# Mutating a nanobody against a DUF4440 domain-containing protein

The target, a DUF4440 domain-containing protein from Gammaproteobacteria: MTQTARDVLLQWIDRVGRADPDAVLELYAEHATLLPTFSPHALASTQAISAYFHQLATRSNLQVELHGGSVREMQVGEYMFVLTGVYSFRFDVDEDNLTFPSRFTFVIDVSSARPILHHHSSQVPRTLS

The starting nanobody (both chains numbered sequentially): QVQLQESGGGLVQPGGSLRLSCAASGLISDFNIMSWYRQAPGKERELVATTASLYDPEQYADSVKGRFTISRDNAKNTVSLQMNSLKPEDTAVYYCNLKEFVGGDFRSYWGQGTQVTVSS

The two are predicted to dock like this:
């Protein structure tokens, strides 16, 4: 086995942070599903997932920061993993760099060249302060 | 449709304190951020402070770190800015801002502003 589920997560973070939506799309299986942070739609086609990441890539100074201590990995089959955790999107809104934390779940087949089968990414509820 | 109401501005001596408050009303999505900005005469509007999340701390402009504290009451959609050790360079109109994600993009709402003047 030449890749791990964590390798897939780190590749996803790097490719999104480089604003390279075609490279991001290469990680998703043909029939993958995505529930993304910045769209109200459940996306279930290559075309819809591609459009989402192309739109996201238009944000200036786009970065993704992984909260590494939040990551949990569960093996659910010989090559099948579920990763959960938190990352933060960072990009400019009205010329100010702002941070948008999101909870994620990835379902990953590490035996596949397109390993992401399902991705759920949703905002973290507002904190009380 | 979102309305913001600031309060708490005024005239204060150097070294003094003020507490600004901003209440948001109207239909507000759960995916929103509240912030304080300020604009001094002849200068561009600048971000002063942005509220924290569970995983990301409050953010402050370098010029106010250690002196200003932002807080938010999520149940009331109210944000406050505690300003301590005020300096003449803090003199500005302070604006409350709410950014919400709706319809695939961010919408930004501004209050009318509240004047803070720091002078002897």
């Amino acid at each position: 086995m030449t890749q791990t589920a964590r390798d897939v997560l780190l590749q996803w973070i790097d490719r999104v942070g480089r604003a390279d939506p075609d490279a991001v799309l290469e990680l998703y299986a043909e029939h993958a599903t995505l529930l993304p942070t910045f769209s109200p739609h459940a996306l279930a086609s290559t075309q819809a997932i591609s459009a989402y990441f192309h739109q996201l890539a238009t944000r200036s100074n786009l970065q993704v920061e992984l909260h590494g201590g939040s990551v949990r990995e569960m093996q659910v089959g010989e090559y099948m993993f579920v990763l959960t955790g938190v990352y933060s999107f960072r990009f400019d809104v009205d010329e100010d760099n702002l941070t948008f934390p999101s909870r994620f779940t990835f379902v990953i087949d590490v035996s596949s060249a397109r390993p992401i089968l399902h991705h759920h990414s949703s905002q973290v509820p507002r904190t009380l302060s | 449709q979102v309305q913001l109401q600031e309060s708490g501005g005024g005239l204060v001596q150097p070294g003094g304190s003020l507490r600004l408050s901003c209440a948001a009303s109207g239909l507000i999505s759960d995916f929103n951020i509240m912030s304080w900005y300020r604009q001094a005469p002849g200068k561009e509007r600048e971000l002063v402070a942005t509220t924290a999340s569970l995983y990301d701390p409050e953010q402050y402009a370098d010029s106010v770190k250690g002196r200003f504290t932002i807080s938010r009451d999520n149940a009331k959609n109210t944000v406050s800015l505690q300003m301590n050790s005020l300096k003449p360079e803090d003199t500005a109109v302070y604006y409350c801002n709410l950014k919400e994600f709706v319809g695939g993009d961010f919408r930004s709402y501004w209050g009318q502003g509240t004047q803070v003047t720091v002078s002897s």

All structures and binding outcomes here were computed, and none was measured.

1. F31Y/Y55R/K99L changed a residue in each binding loop. The binder's Phe31 had rested on the target's Thr37, Phe38, Phe100 and Gln123, Tyr55 on His67, Val86 and Val124, and Lys99 on Val93, Asp94 and Leu98. The variant was predicted to bind worse than the start, which remained the running best. No reliable pose emerged, though putting a charge against two valines may have been costly.

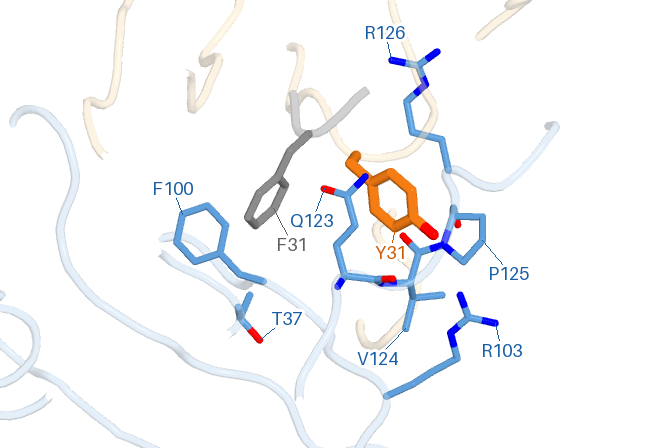
F31Y overlaid on the earlier pose near Thr37, Phe100 and Gln123, with the old side chain gray, the new one orange and target residues blue. Each close-up shows one of several predicted models, with close polar atoms joined by dashes; some don't hold up in repeat predictions, and the text doesn't count them.

2. N32M/T50S/Y55L altered Asn32, which hydrogen-bonded to the target's Arg126, Thr50, which grazed its Leu98, and Tyr55 again. Binding was predicted to be looser than for the running best. The placement was uncertain, but methionine cannot match asparagine's hydrogen bonding, and leucine offers less surface than tyrosine.

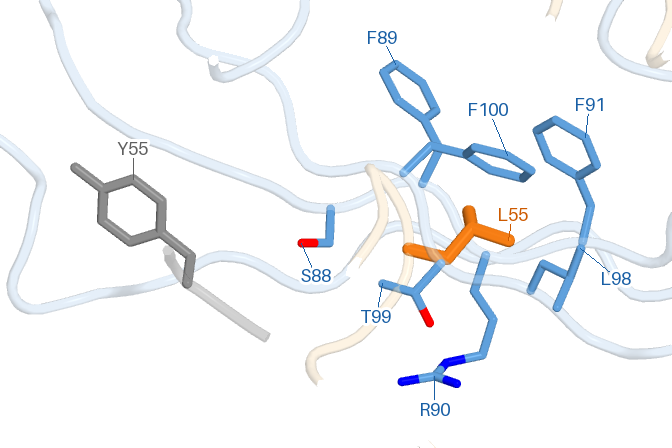
Y55L overlaid on the earlier pose, with target Ser88, Arg90 and Phe100.

3. S53D/D56L/F106Y changed Ser53, against the target's Pro101; Asp56, hydrogen-bonded to its Ser88 near Glu65; and Phe106, among its Arg59, Phe91, Val93 and Phe100. The model rated this a worse binder than the running best. It gave no dependable pose, but adding polar groups at two largely nonpolar contacts was one possible cause.

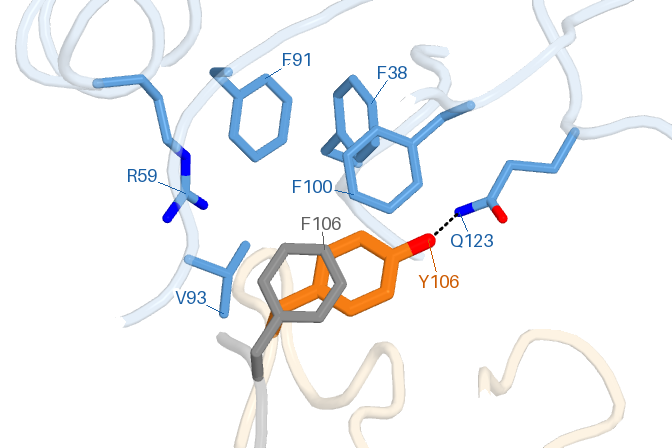
F106Y with target Arg59, Phe91, Val93 and Phe100.

4. I33V trimmed a methyl group from a CDR1 residue lying against the target's Phe100. The variant was computed to bind more tightly and became the running best. Val33 still reached Phe100, while the binder's Asp30 gained contacts with target Pro125 and Arg126, and its Asn74 left Leu128. The smaller side chain may have let the loop settle closer.

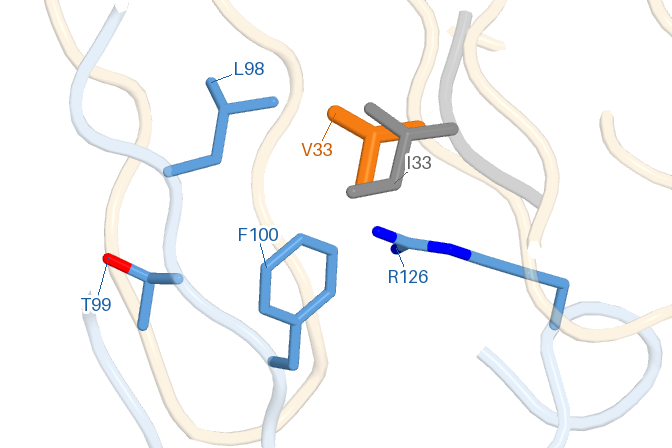
I33V with target Leu98, Thr99 and Phe100.

5. F31L/N32Y/L54F, built on Val33, replaced Phe31 at the target's Phe38 and Phe100, Asn32, whose backbone bonded to Arg126, and Leu54, which brushed Ser129. The variant showed far better predicted binding, and all three mutations were carried forward. Leu31 kept both phenylalanine contacts, Tyr32 added packing and hydrogen bonding with Arg126, and Phe54 lay against Ser129, bonding backbone to backbone. The binder's Ser35 also gained a hydrogen bond to target Asp96. Aromatic rings suit arginine's flat, charged end, but no mutation could be credited individually.

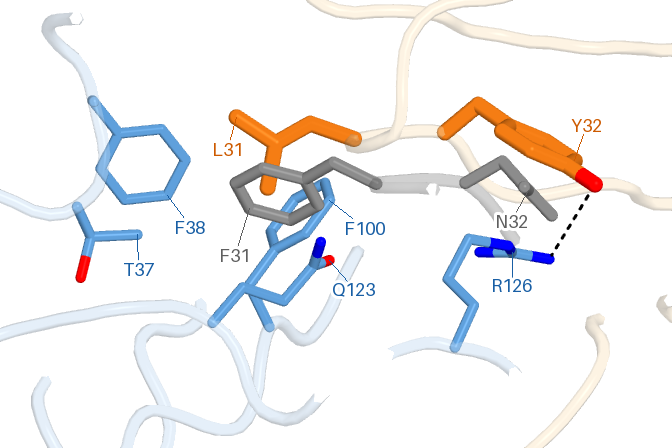
F31L and N32Y with target Phe38, Phe100, Gln123 and Arg126.

6. L31F/Y32F/Y55N restored Phe31 by the target's Phe100, removed the hydroxyl from Tyr32 at Arg126, and replaced Tyr55, which covered His67, Val86, Pro101 and Val124. This variant was expected to bind far worse. With no trustworthy pose, the loss of the Tyr32 hydroxyl and of the Tyr55 ring could only be suspected.

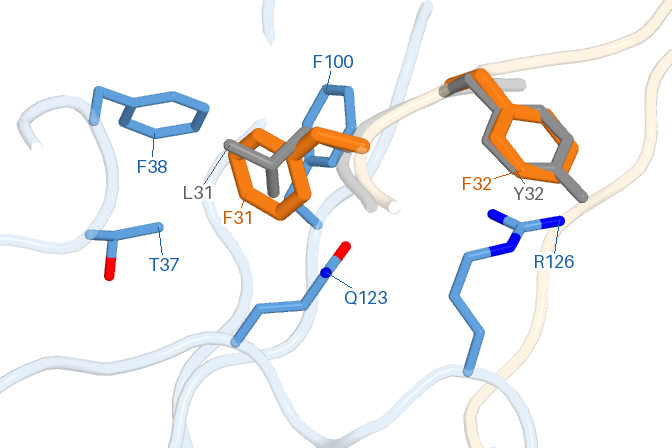
L31F and Y32F overlaid on the earlier pose, with target Phe38, Phe100 and Arg126.

7. Y55W/D56T/S108N changed Tyr55 at the target's Val86 patch, Asp56, bonded to Ser88 and now salt-bridged to Arg90, and Ser108, which skimmed Asp94. Predicted binding was far looser than for the running best. The binder shifted: Trp55 left His67 and Val86 and reached Arg126, Thr56 traded its bonds for one to the Thr99 backbone, and Leu31 lost Phe100 and Gln123. Asn108 bonded to Asp94, but the new contacts apparently did not repay the displacement.

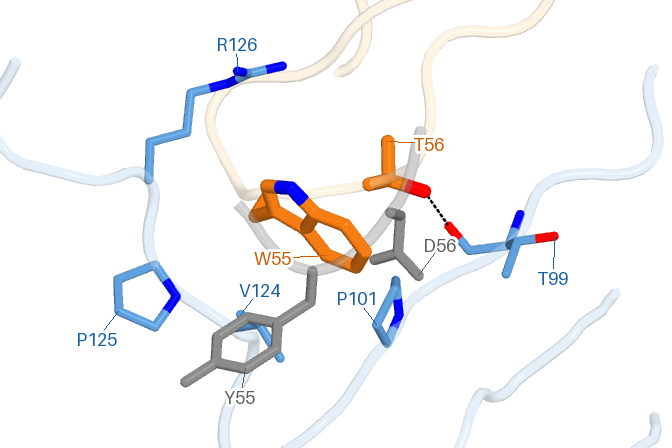
Y55W and D56T, with the old binder overlaid on the new pose, near target Thr99, Pro101, Val124 and Arg126.

8. L31W/G104Y/F106E altered Leu31 against the target's Phe38 and Phe100, Gly104, whose backbone bonded to Arg59, and Phe106 beside Phe91, Val93 and Leu98. It was modelled as a far worse binder than the running best. No clear pose resulted; crowding, or a carboxylate among hydrophobic residues, could have been responsible.

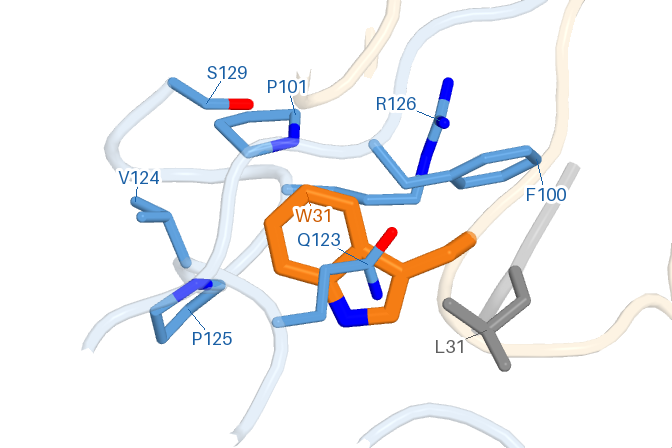
L31W overlaid on the earlier pose, with target Phe100, Gln123 and Arg126.

9. D30S changed a CDR1 residue whose backbone hydrogen-bonded to the target's Gln123. Binding was computed to be far weaker. Ser30 bonded to Gln123 through its side chain, but the binder's Ser35 and Thr50 lost their bonds to target Asp96, and Ser53 left Ser129. These distant losses suggested altered seating, which the local contacts did not explain.

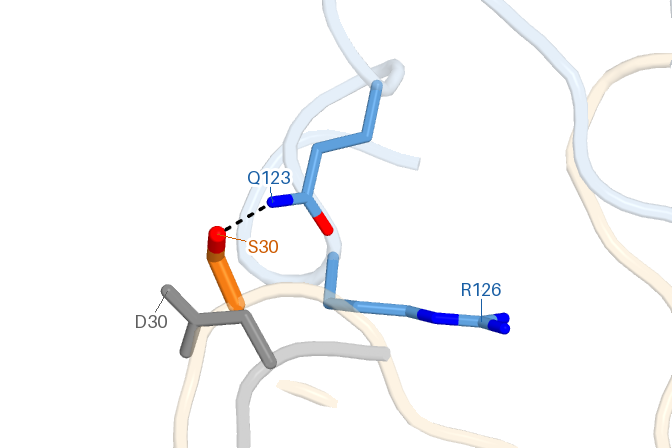
D30S with target Gln123 and Arg126.

10. L31F/Y32H/F106Y changed Leu31 and Phe106, which both touched the target's Phe100, and Tyr32 on its Arg126. The variant showed far poorer predicted binding. Its pose was unresolved, though histidine's smaller ring or a buried hydroxyl at position 106 may have fitted poorly.

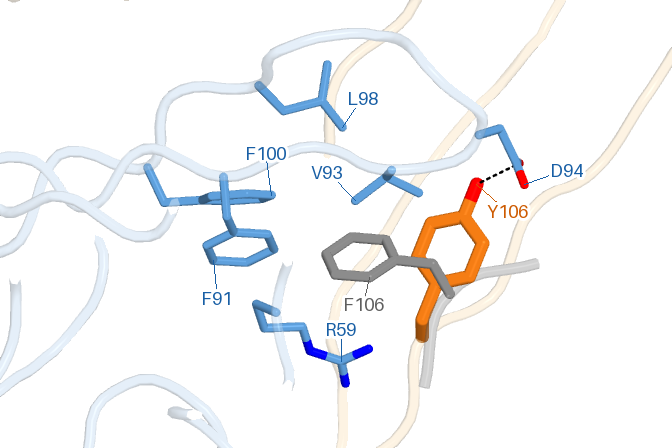
F106Y with target Phe91, Val93, Leu98 and Phe100.

11. S53G/Y55A/F101M replaced Ser53 against the target's Pro101 and Ser129, Tyr55 over its Val86 and Val124, and Phe101 against its Phe38. This variant was predicted to bind far worse. It could not be placed reliably, but giving up two aromatic rings plausibly removed useful packing.

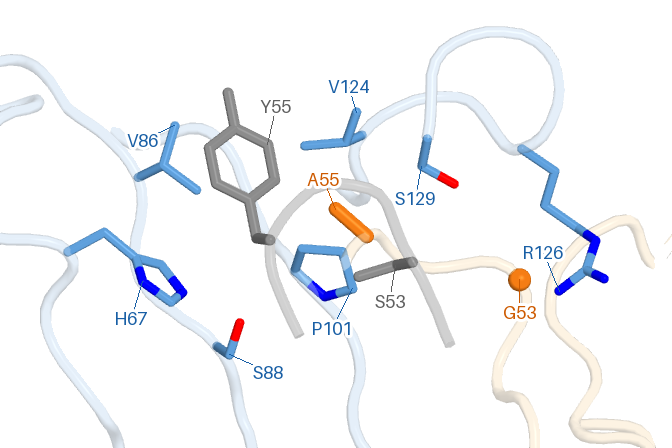
Y55A and S53G overlaid on the earlier pose, with target His67, Val86, Pro101 and Val124.

12. Y55S/F101I/F106I replaced the rings facing the target's Val86, Phe38 and Phe91, respectively. Expected binding was far looser than for the running best. Ser55 hydrogen-bonded to Ser88 but lost the tyrosine's packing. Ile101 kept Phe38 and added Phe91 and Phe100, whereas Ile106 lost Leu98 and Phe100. The binder's Phe54 also lost its backbone bond to target Ser129. Smaller side chains apparently could not maintain the whole interface.

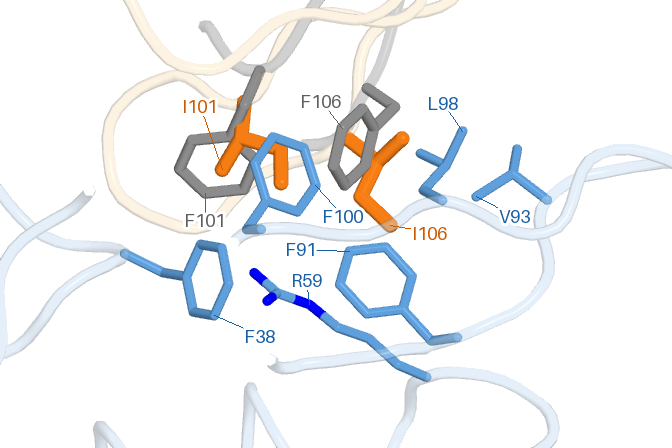
F106I and F101I with target Phe38, Phe91, Leu98 and Phe100.

13. V33E/G104E/D105Q changed Val33, on the target's Leu98 and Phe100, and two partners of its Arg59: Gly104 through the backbone and Asp105 through a salt bridge. The model judged it a far worse binder than the running best. No credible pose was found, but burying Glu33 and neutralizing Asp105 were both plausible costs.

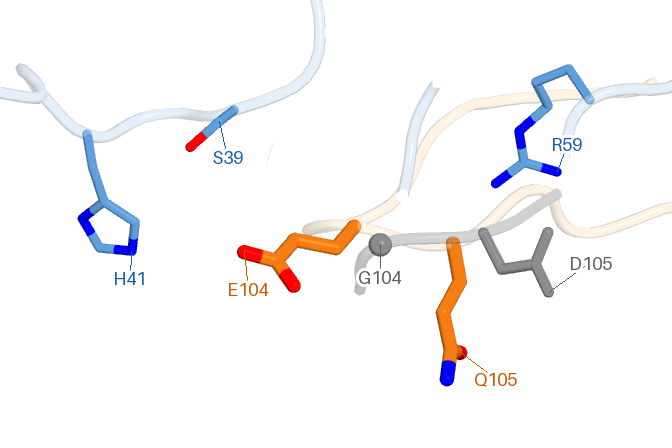
G104E and D105Q overlaid on the earlier pose, with target Ser39, His41 and Arg59.

14. D30Y/T50V/S53N altered Asp30 at the target's Gln123, Thr50, hydrogen-bonded to its Asp96, and Ser53 by its Pro101 and Ser129. Computed binding was far weaker. The binder moved, leaving Tyr30 only grazing the target, Val50 on Leu98 and Asn53 on Pro101. Hydrogen bonds from binder Tyr32, Ser35 and Phe54 were lost. Valine lacks threonine's hydroxyl, which may have weakened the hold on Asp96.

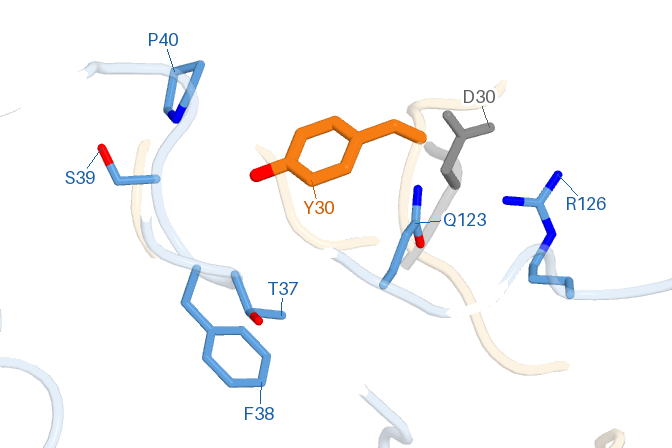
D30Y with target Thr37, Gln123 and Arg126.

15. Y32W/S53W/D56H enlarged Tyr32 on the target's Arg126, Ser53 by its Pro101, and Asp56 at its Ser88 and Arg90. The variant showed far poorer predicted binding. Its position was undetermined, but the added bulk may not have fitted, and histidine could not replace the salt bridge.

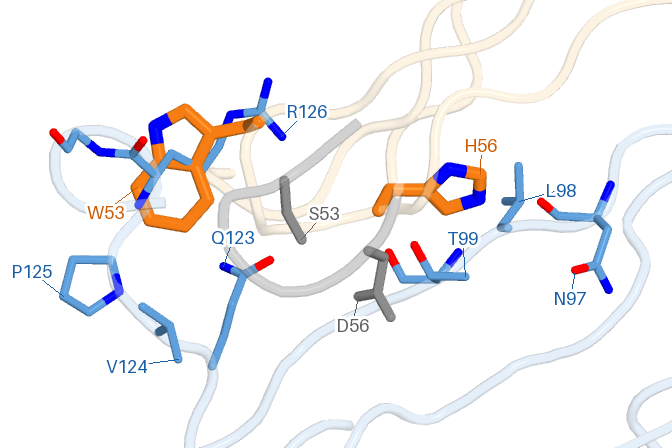
D56H and S53W overlaid on the earlier pose, with target Thr99, Val124 and Arg126.

16. D30S/T51S/E58D revisited Asp30 at the target's Gln123 and shortened two CDR2 residues that had no steady target contact. The variant was predicted to bind better and became the running best. Ser30 bonded to Gln123 through both backbone and side chain and touched Arg126, while the binder's Arg72 no longer sat close to that like-charged residue. Ser51 and Asp58 made no steady target contact either. Since D30S alone had fared badly, one or both probably acted indirectly, in a way the contacts did not reveal.

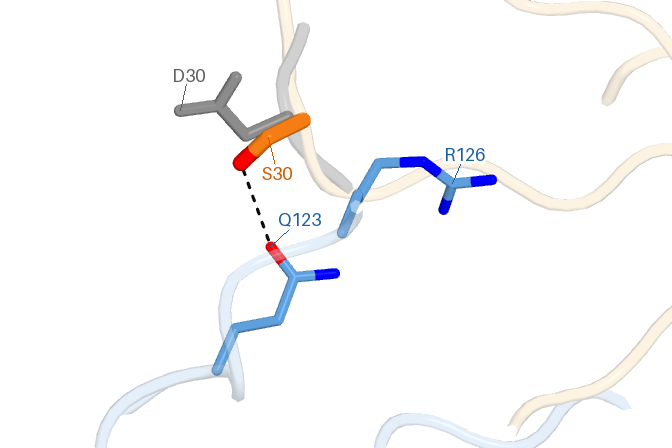
D30S with target Gln123 and Arg126.

17. S35D replaced a CDR1 serine that hydrogen-bonded to the target's Asp96. Predicted binding was far looser than for the running best. No reliable pose emerged, but the likely cause was replacing a hydrogen-bond donor with a negative charge beside another carboxylate.

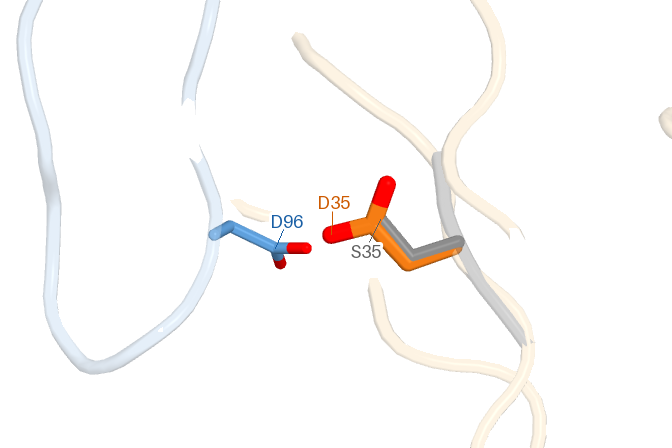
S35D overlaid on the earlier pose, with target Asp96.

Design 16 was the overall best, predicted to bind far better than the start and carrying D30S/F31L/N32Y/I33V/T51S/L54F/E58D: QVQLQESGGGLVQPGGSLRLSCAASGLISSLYVMSWYRQAPGKERELVATSASFYDPDQYADSVKGRFTISRDNAKNTVSLQMNSLKPEDTAVYYCNLKEFVGGDFRSYWGQGTQVTVSS

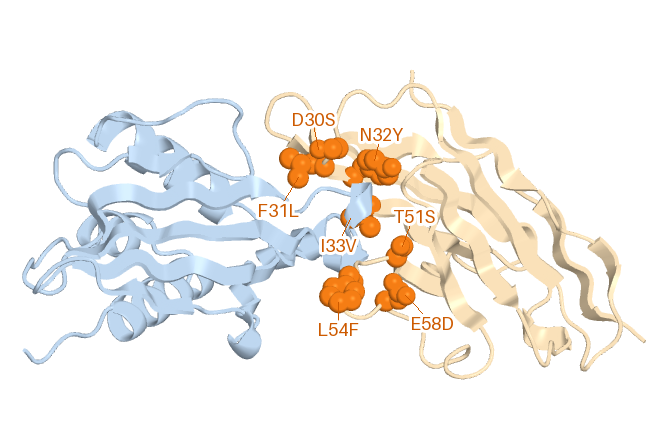
The final complex, with the target pale blue, the binder pale orange and side chains that differ from the start as orange spheres.

The predictions favored nonpolar side chains around the target's Phe38, Phe91, Leu98 and Phe100, supplied by the binder's Leu31, Val33, Phe101 and Phe106. They also favored binder Tyr32 on target Arg126, Phe54 on Ser129, and Tyr55 across His67, Val86, Pro101 and Val124. Every design replacing Tyr55 or Phe106 fared worse, although neither was changed alone.

Among polar contacts, the favored design offered the target's Asp96 hydroxyls from Ser35, Tyr37 and Thr50 and a positive charge from Lys99. It paired binder Asp105 with target Arg59, and Asp56 with Ser88. Ser30 at target Gln123 was favored only alongside the CDR2 mutations. The predictions argued against an acid facing Asp96 and, less certainly because those mutations came in groups, against charges on the hydrophobic patches or tryptophan at binder positions 31, 32, 53 and 55.